The binder covers a patch of the Aeromonas DUF2513 domain-containing protein where helices, loops and strands meet. Leucines and aromatic side chains lie there among glutamates and lysines, so the surface is partly greasy and partly charged.

The target sequence is: MISNIERFDTIVVLALADLYSRFPVRQYLASSKFIVTEDGEHIDGLSPEEEWLMLEKNTLLDDPYFKRKKFASESLKWLVDAGYIHGTSLEYEGINDAVLTAKGLEVLKAIPDSLQGSLGERLVEAVKADSREVGRTVLGQIFGLAVGLLS

The starting design is a 66-residue minibinder that meets this patch with two helices: MSKRQEELKKEFKRLLKRAYELRKLQNANRDSDPGIRKAILDAMVETSKRFSDVFDEYVAVVKAEQ

Predicted starting complex, target first:
Amino acid sequence: MISNIERFDTIVVLALADLYSRFPVRQYLASSKFIVTEDGEHIDGLSPEEEWLMLEKNTLLDDPYFKRKKFASESLKWLVDAGYIHGTSLEYEGINDAVLTAKGLEVLKAIPDSLQGSLGERLVEAVKADSREVGRTVLGQIFGLAVGLLS
Amino acid sequence: MSKRQEELKKEFKRLLKRAYELRKLQNANRDSDPGIRKAILDAMVETSKRFSDVFDEYVAVVKAEQ
């Protein structure tokens, strides 16, 4: 079992990498794409049909999936509230018409080490390599740079 | 489980079913004119806000009745 901050970091790495790779195309950022277990594993979310069946059978609220999707939703909402993502927040469901903000793009385009690619490129590569450690390291640099930009 | 907890769980079910139906409607109307697409999105936002309110009350009621 890992901390809530570590689970949050995993979701943010995945979300920012996805939005960076698709910028400037707006997309629906579904909470179900960001299901991270209490052990930190990114797993497939339920299809709409599967989730609806659990709802019809009154089993959804008792299933771990509900809390995992709620946690993903809150993490994505935080990215909107903190100014990294533009979009319409839909509680539990996701972010409609999501795209990086100017702040988000500026941070992800930064190249703090001239021997490596931009932070956004490094996030995308960390996701491709399935490396949570690399992703969290890059995310630490992103948040560190973002704090400096606000000062 | 209290009667209030049961009422809130029923409201959860209703709102989640509505959210699912609205998302299906949004997908079916992705190529419709902007007025139709906006009306659907507005309904989705309203459902989302009510879900948040009901969830917050449910948590508070469960905590208070422990």

All structures here are computed, and the effects on binding are predictions from them that no experiment has checked. Each trial is compared with the parent sequence, meaning the best design so far.

The first trial makes the replacement E6I in helix 1 of the binder, where E6 has no lasting contact with the target. If the binder takes on E6I, its engagement with the target is predicted to be preserved. I6 finds no steady partner either, and although binder K9 gains a salt bridge to target D62, the replacement is not kept.

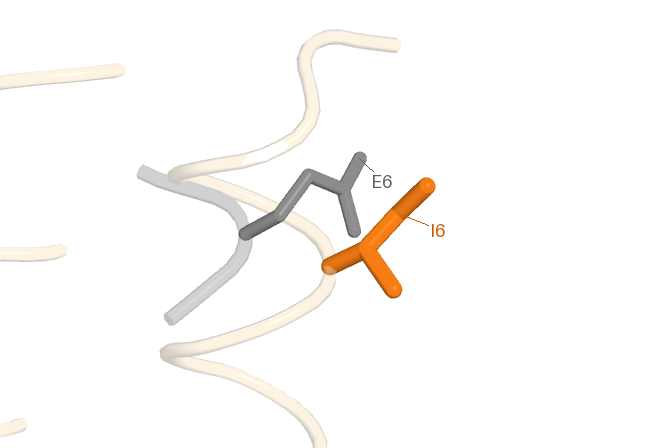
E6I is shown with the old side chain gray and the new one orange; target residues, blue in the close-ups, are too distant to appear here. Dashes in these pictures mark polar contacts in a single prediction; the text follows the consensus of the predictions, so the two can differ.

Trial 2 pairs S48K with S52D in helix 2. S48 rests against target L90 and E91 and hydrogen-bonds to the E91 backbone, while S52 also touches E91. In the models, the pair appears severely detrimental to binding and is dropped. No reliable bound arrangement emerges. Lysine may be too long for the serine's space, and aspartate may repel E91, but their effects cannot be separated.

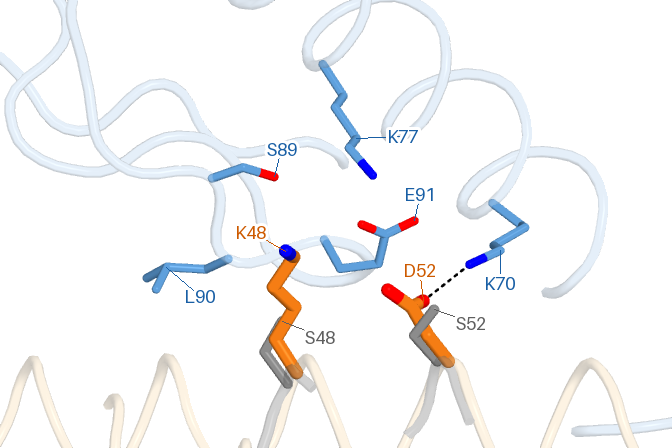
S48K and S52D are shown with target K70, K77, S89, L90 and E91.

Trial 3 makes Y20H in helix 1, where the tyrosine lies against target P48, E51 and W52 and hydrogen-bonds to E51. Bearing Y20H, the binder is expected to bind with about the same strength, so the parent sequence stands. H20 touches only P48. New contacts along the helix, including binder K13 with target W52 and binder L16 with target E51, may offset the loss.

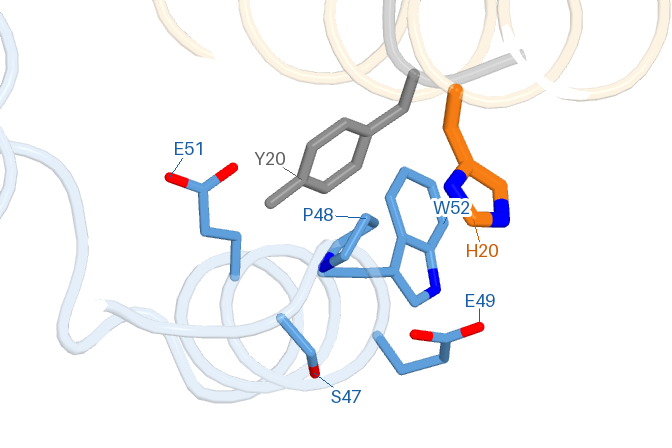
Y20H is shown with target P48, E49, E51 and W52.

Trial 4 tests E21Q at a helix 1 glutamate that only grazes target W52. With this replacement, predicted engagement is essentially preserved, and E21 stays. Q21 has no steady partner, while binder K13 picks up target E56. The charge at this peripheral position probably matters little.

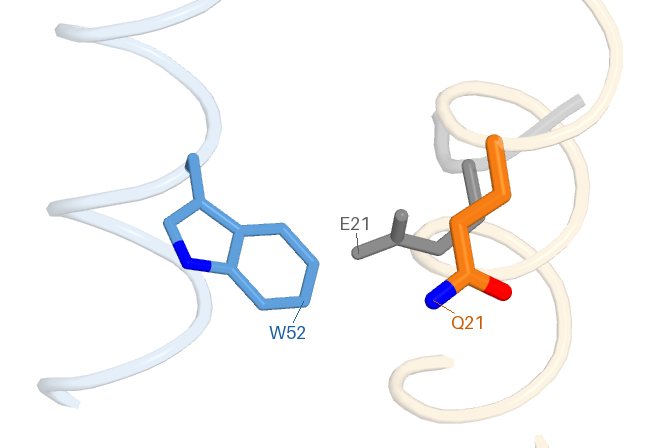
E21Q is shown beside target W52.

Trial 5 makes M44I in helix 2, where the methionine leans on target L90. M44I appears highly detrimental to predicted binding and is discarded. The binder can no longer be placed on the target with confidence. Both side chains are hydrophobic, so shape is the likely issue: flexible methionine may reach L90 in a way that the shorter, β-branched isoleucine cannot.

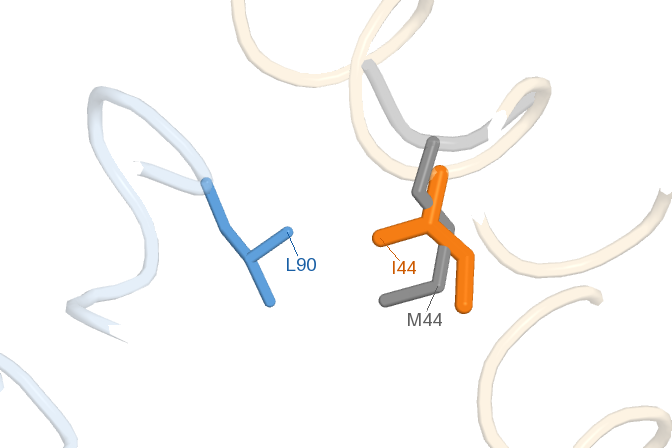
M44I is shown beside target L90.

Trial 6 combines K17L in helix 1 with F55R in helix 2. K17 brushes target W52 and L55, and F55 sits against target F66 and K70. Bearing both replacements, the binder is predicted to bind less strongly, and neither is kept. L17 settles against W52, while R55 retains the phenylalanine's partners but brings a positive charge close to K70. Repulsion is a plausible cause, though K17L may share the blame.

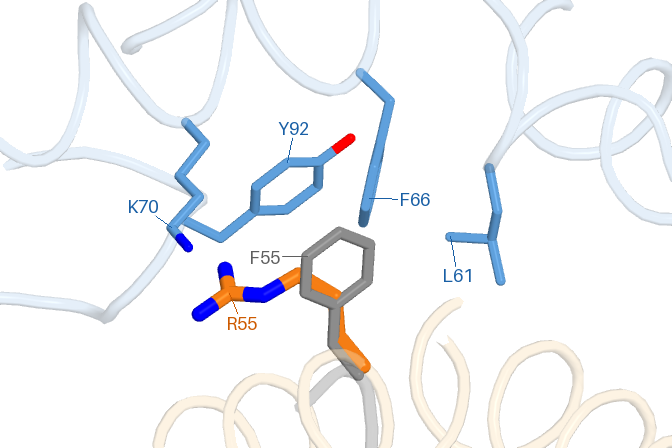
F55R is shown with target L61, F66, K70 and Y92, with the old binder overlaid on the new pose.

Trial 7 makes L41K in helix 2, where the leucine contacts target N96. If the binder takes on L41K, its modeled engagement holds about level, so L41 remains. K41 turns to target T88, touching it and forming a hydrogen bond. This polar stretch of the target seems able to accommodate either leucine or a long side chain with a charged tip.

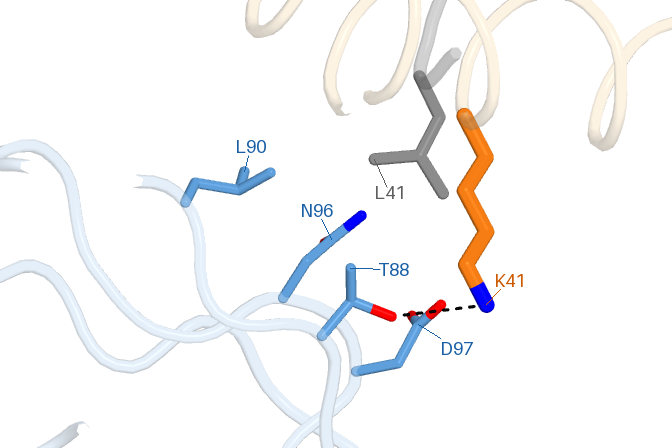
L41K is shown with target T88, L90, N96 and D97.

Trial 8 makes L16H in helix 1, where the leucine touches target L55 and Y92. L16H appears beneficial to binding in the models and enters the parent sequence. H16 nestles against target P48, E51, W52 and L55 and hydrogen-bonds to E51. Nearby, binder F12 exchanges target L61 for L55, L60 and Y92. A compact ring with polar nitrogens probably suits a site where an acid lies among hydrophobic side chains.

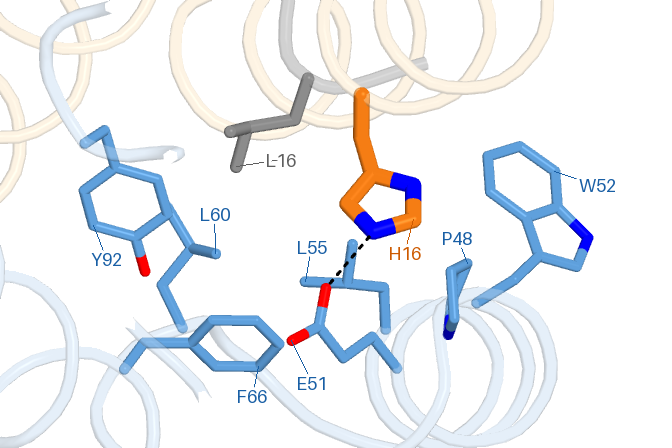
L16H is shown with target P48, E51, W52, L55 and Y92.

Trial 9 reverses a charge in helix 1 with K13D. In the current parent sequence, K13 lies along target L55 and forms a salt bridge with target E56. Bearing K13D, the binder has much the same predicted affinity, and K13 stays. D13 loses the bridge and scarcely reaches L55, but binder K9 now contacts that leucine, which may compensate.

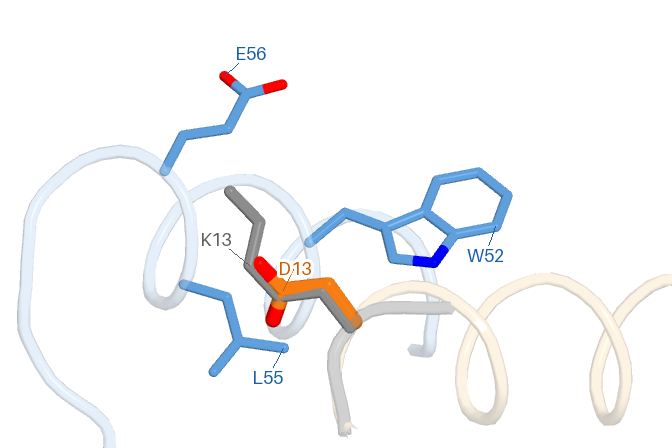
K13D is shown with target W52, L55 and E56.

Trial 10 tests F55W, at a helix 2 ring now bordered by target L60, F66, K67 and K70. If the binder takes on F55W, its engagement is expected to be preserved, so F55 is retained. W55 keeps those neighbors and adds target L61, while binder D56 loses its salt bridge to K70. The site seems to have room for a larger aromatic ring without rewarding it.

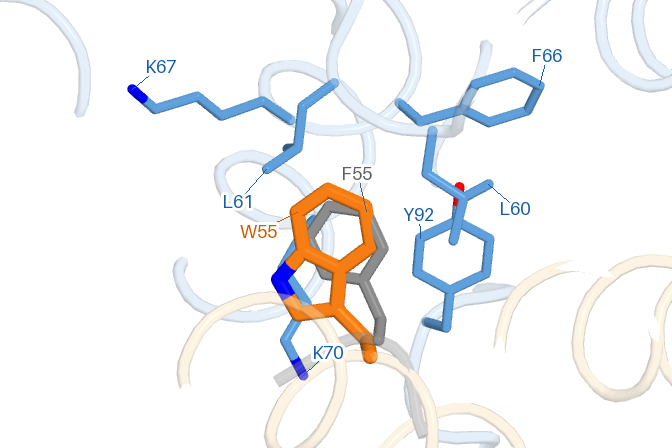
F55W is shown with target L60, L61, F66, K67 and K70.

Trial 11 makes Y20M in helix 1, where the tyrosine now touches target P48 and hydrogen-bonds to target E49. Y20M appears beneficial to predicted binding and is carried forward with L16H. M20 lies against both P48 and E49, and binder F55 gains target Y92. A flexible chain may follow this end of the target helix better than a ring, although histidine was tried here only before L16H was in place.

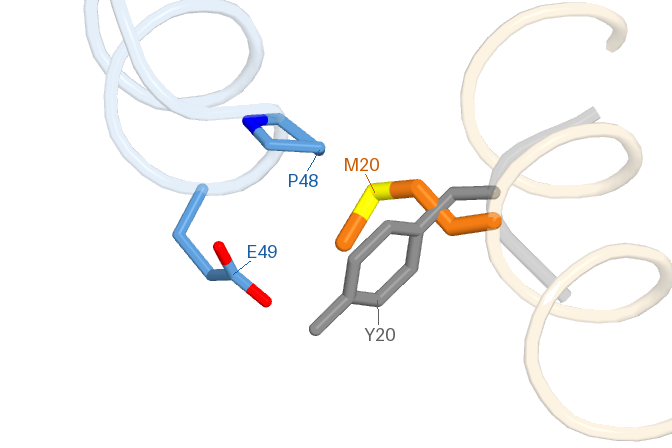
Y20M is shown with target P48 and E49.

Trial 12 makes H16Y. The binder's histidine contacts target P48, E51, W52 and L55, with hydrogen bonds to E51 and the P48 backbone. Bearing H16Y, the binder is computed to bind less strongly, so H16 stays. Y16 still bonds to E51 and touches W52 and L55, but loses P48 entirely, and binder K9 and F12 shift their contacts. The longer ring probably fits this hollow less well.

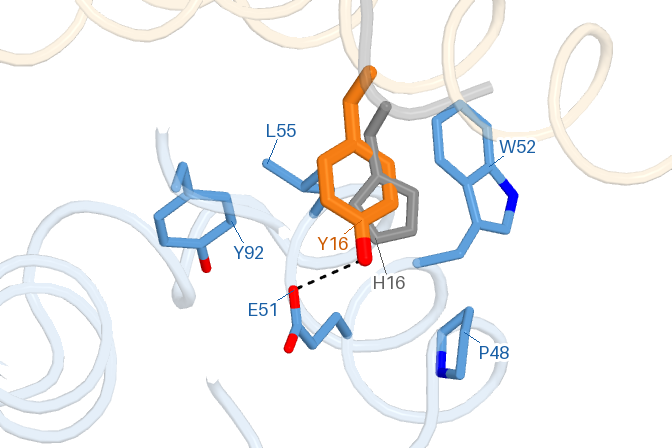
H16Y is shown with target P48, E51, W52, L55 and Y92.

Trial 13 tests K9W in helix 1. K9 hydrogen-bonds to the backbone of target L55 and N58 and touches target T59. With K9W, modeled engagement is about preserved, and the parent sequence is unchanged. W9 keeps these interactions and also rests on N58, suggesting that it can stand in for lysine as a hydrogen-bond donor. Elsewhere, binder Y58 gains a hydrogen bond to T59, while binder H16 and S52 lose theirs to target E51 and K70.

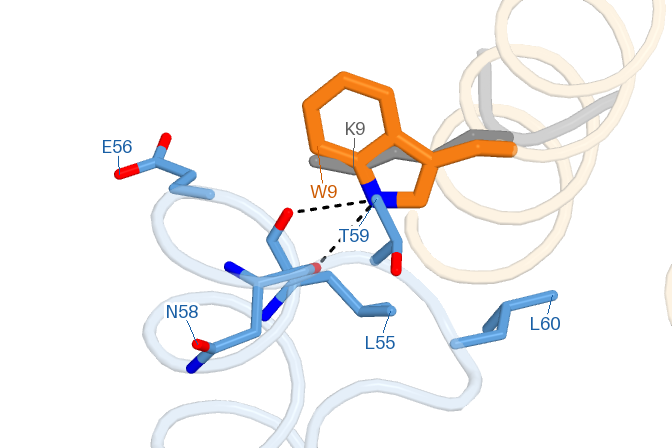
K9W is shown with target L55, N58, T59 and L60.

Trial 14 combines E6I and K9A in helix 1. E6 still lacks a steady partner, while K9 touches target T59 and bonds to the backbone of target L55 and N58. The pair appears beneficial to binding in the models, and both join the parent sequence. I6 now meets T59, and A9 sits against target L60 and L61. Binder M1 reaches L60, and binder Y58 hydrogen-bonds to the L61 backbone. Alanine may let this target loop approach and meet the isoleucine. E6I alone makes little difference in the starting design and K9A is never tested alone, so the credit belongs to the pair.

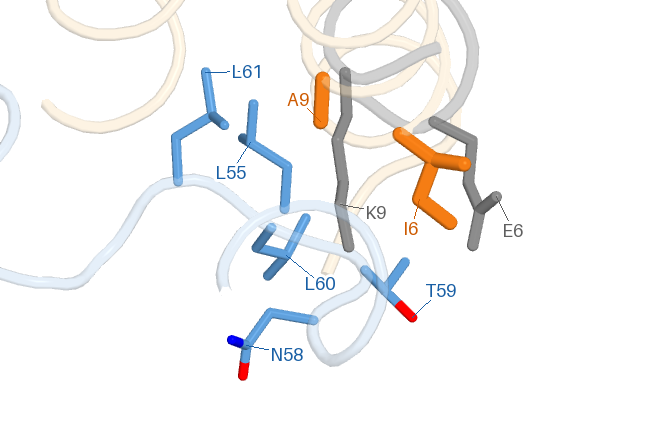
E6I and K9A are shown with target L55, N58, T59, L60 and L61.

Trial 15 makes Q5W near the start of helix 1, where the glutamine just skims target L60. Bearing Q5W, the binder is predicted to bind less strongly, and Q5 is retained. W5 lies against target N58, but binder M1 and A9 lose L60, and binder I6 loses target T59. The bulky ring seems to gain its contact by unseating the loop.

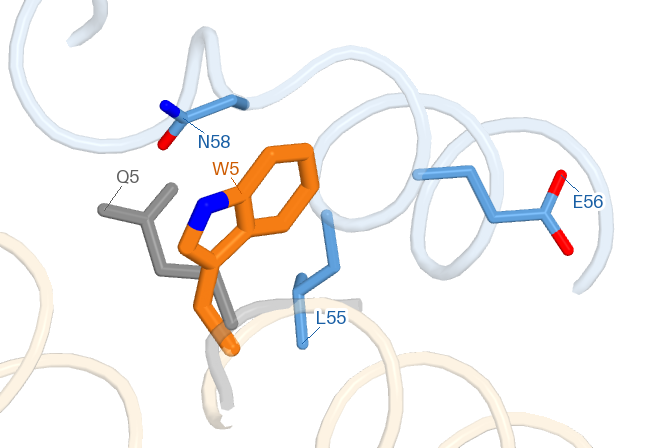
Q5W is shown with target L55, E56 and N58, with the old binder overlaid on the new pose.

Trial 16 makes I6V, shortening the binder side chain that rests on target T59. If the binder takes on I6V, its engagement is expected to be preserved, and I6 stays. V6 touches the same threonine with no changes elsewhere, so a smaller branched hydrophobe seems sufficient.

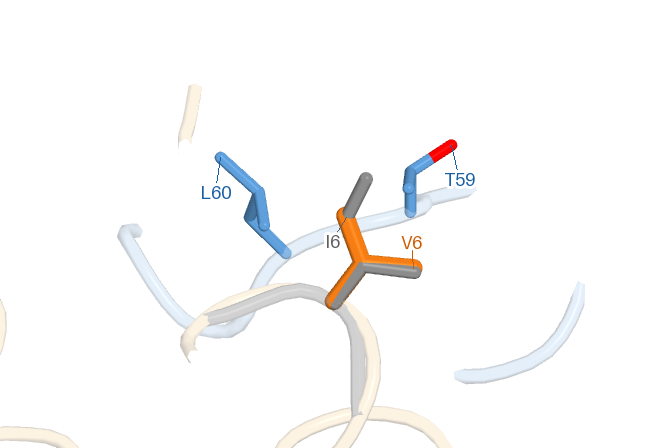
I6V is shown with target T59 and L60.

Trial 17 tests K49R in helix 2, where the lysine makes only glancing contact with target E91. K49R appears inconsequential for predicted binding and is not adopted. R49 is just as loosely associated with E91, so neither positive side chain seems placed to form a firm salt bridge.

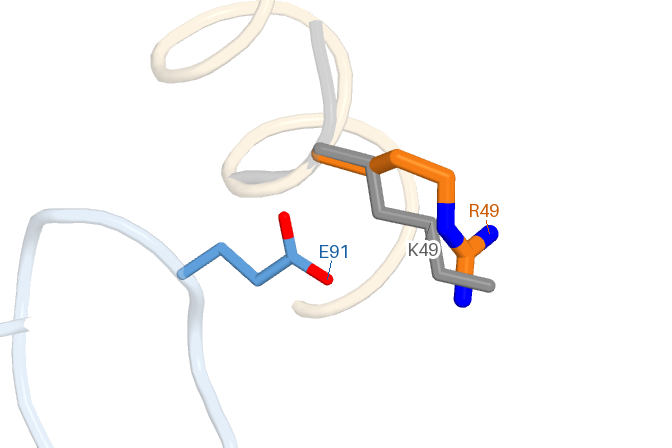
K49R is shown beside target E91.

Trial 18 pairs M1R at the binder's N-terminus with S48R in helix 2. M1 touches target L60, and S48 fits against target L90 and E91, bonding to the E91 backbone. Bearing both, the binder is predicted to bind far less strongly, and the pair is dropped. R48 forms a salt bridge with target E93 but gives up the backbone bond. R1 only brushes target T59, and binder I6 and A9 lose their hold on the target loop from T59 to L61. Either replacement could be responsible, and the new salt bridge does not make up the difference.

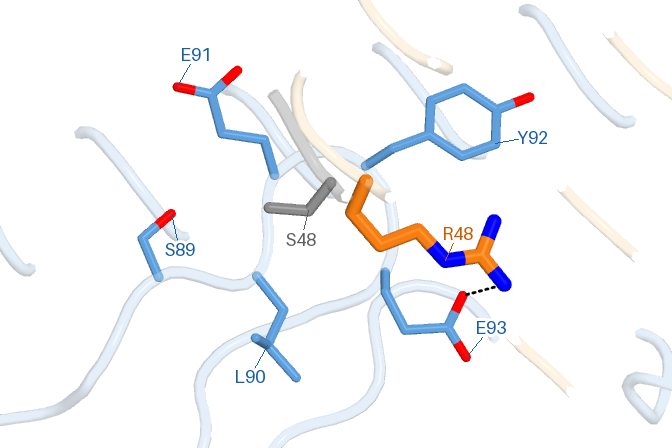
S48R is shown with target L90, E91, Y92 and E93.

Trial 19 combines L41S and Y58F in helix 2. L41 contacts target T88 and N96, while Y58 lies against target L60 and L61 and hydrogen-bonds to the L61 backbone and target D62. The pair appears detrimental to modeled binding and is not kept. S41 hardly reaches T88. F58 still touches both leucines but loses the hydrogen bonds, and binder M1, I6 and A9 lose contacts with the same loop. The missing hydroxyl may loosen that loop, though the shorter side chain at binder position 41 could also contribute.

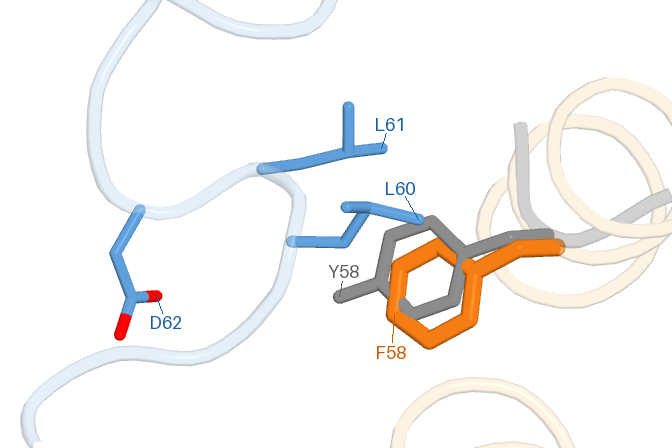
Y58F is shown with target L60, L61 and D62.

The best design of the series carries E6I, K9A, L16H and Y20M. It ranks far above the start in predicted binding, and its interface is modeled with confidence.

Its sequence is: MSKRQIELAKEFKRLHKRAMELRKLQNANRDSDPGIRKAILDAMVETSKRFSDVFDEYVAVVKAEQ

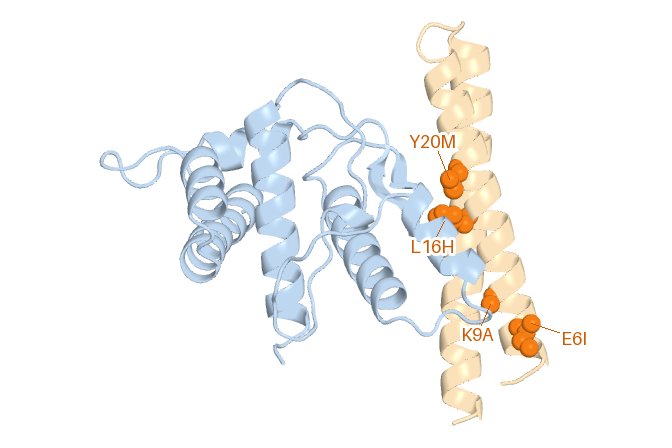
The whole final complex is shown with the target pale blue, the binder pale orange and the side chains that differ from the start as orange spheres.

On helix 1 of the binder, the predictions favor histidine at 16 over leucine or tyrosine, set among target P48, E51, W52 and L55, and a flexible methionine at 20 beside target P48 and E49. They also favor alanine at 9 together with isoleucine or valine at 6, facing the target loop from T59 to L61. Between these sites, binder F12 covers target L55, L61, F66 and Y92, though no trial varies it.

On helix 2, the favored set is methionine at 44 against target L90, a small serine at 48 bonded to the target E91 backbone, and an aromatic ring at 55 beside target F66 and K70. Tyrosine at 58 offers its hydroxyl to target L61 and D62, and position 41 accepts leucine or lysine. The evidence for 48 and 58 comes only from paired replacements, so it is less certain. Binder positions 13, 21 and 49 tolerate the changes tried.

The predictions argue against isoleucine at binder position 44 and tryptophan at 5. With the same caution about pairs, they also argue against long positive side chains at 48 or 55, and against changes that give up the hydrogen bonds of binder Y58. Overall, they favor side chains sized to their site, whose contacts leave the neighboring ones well seated.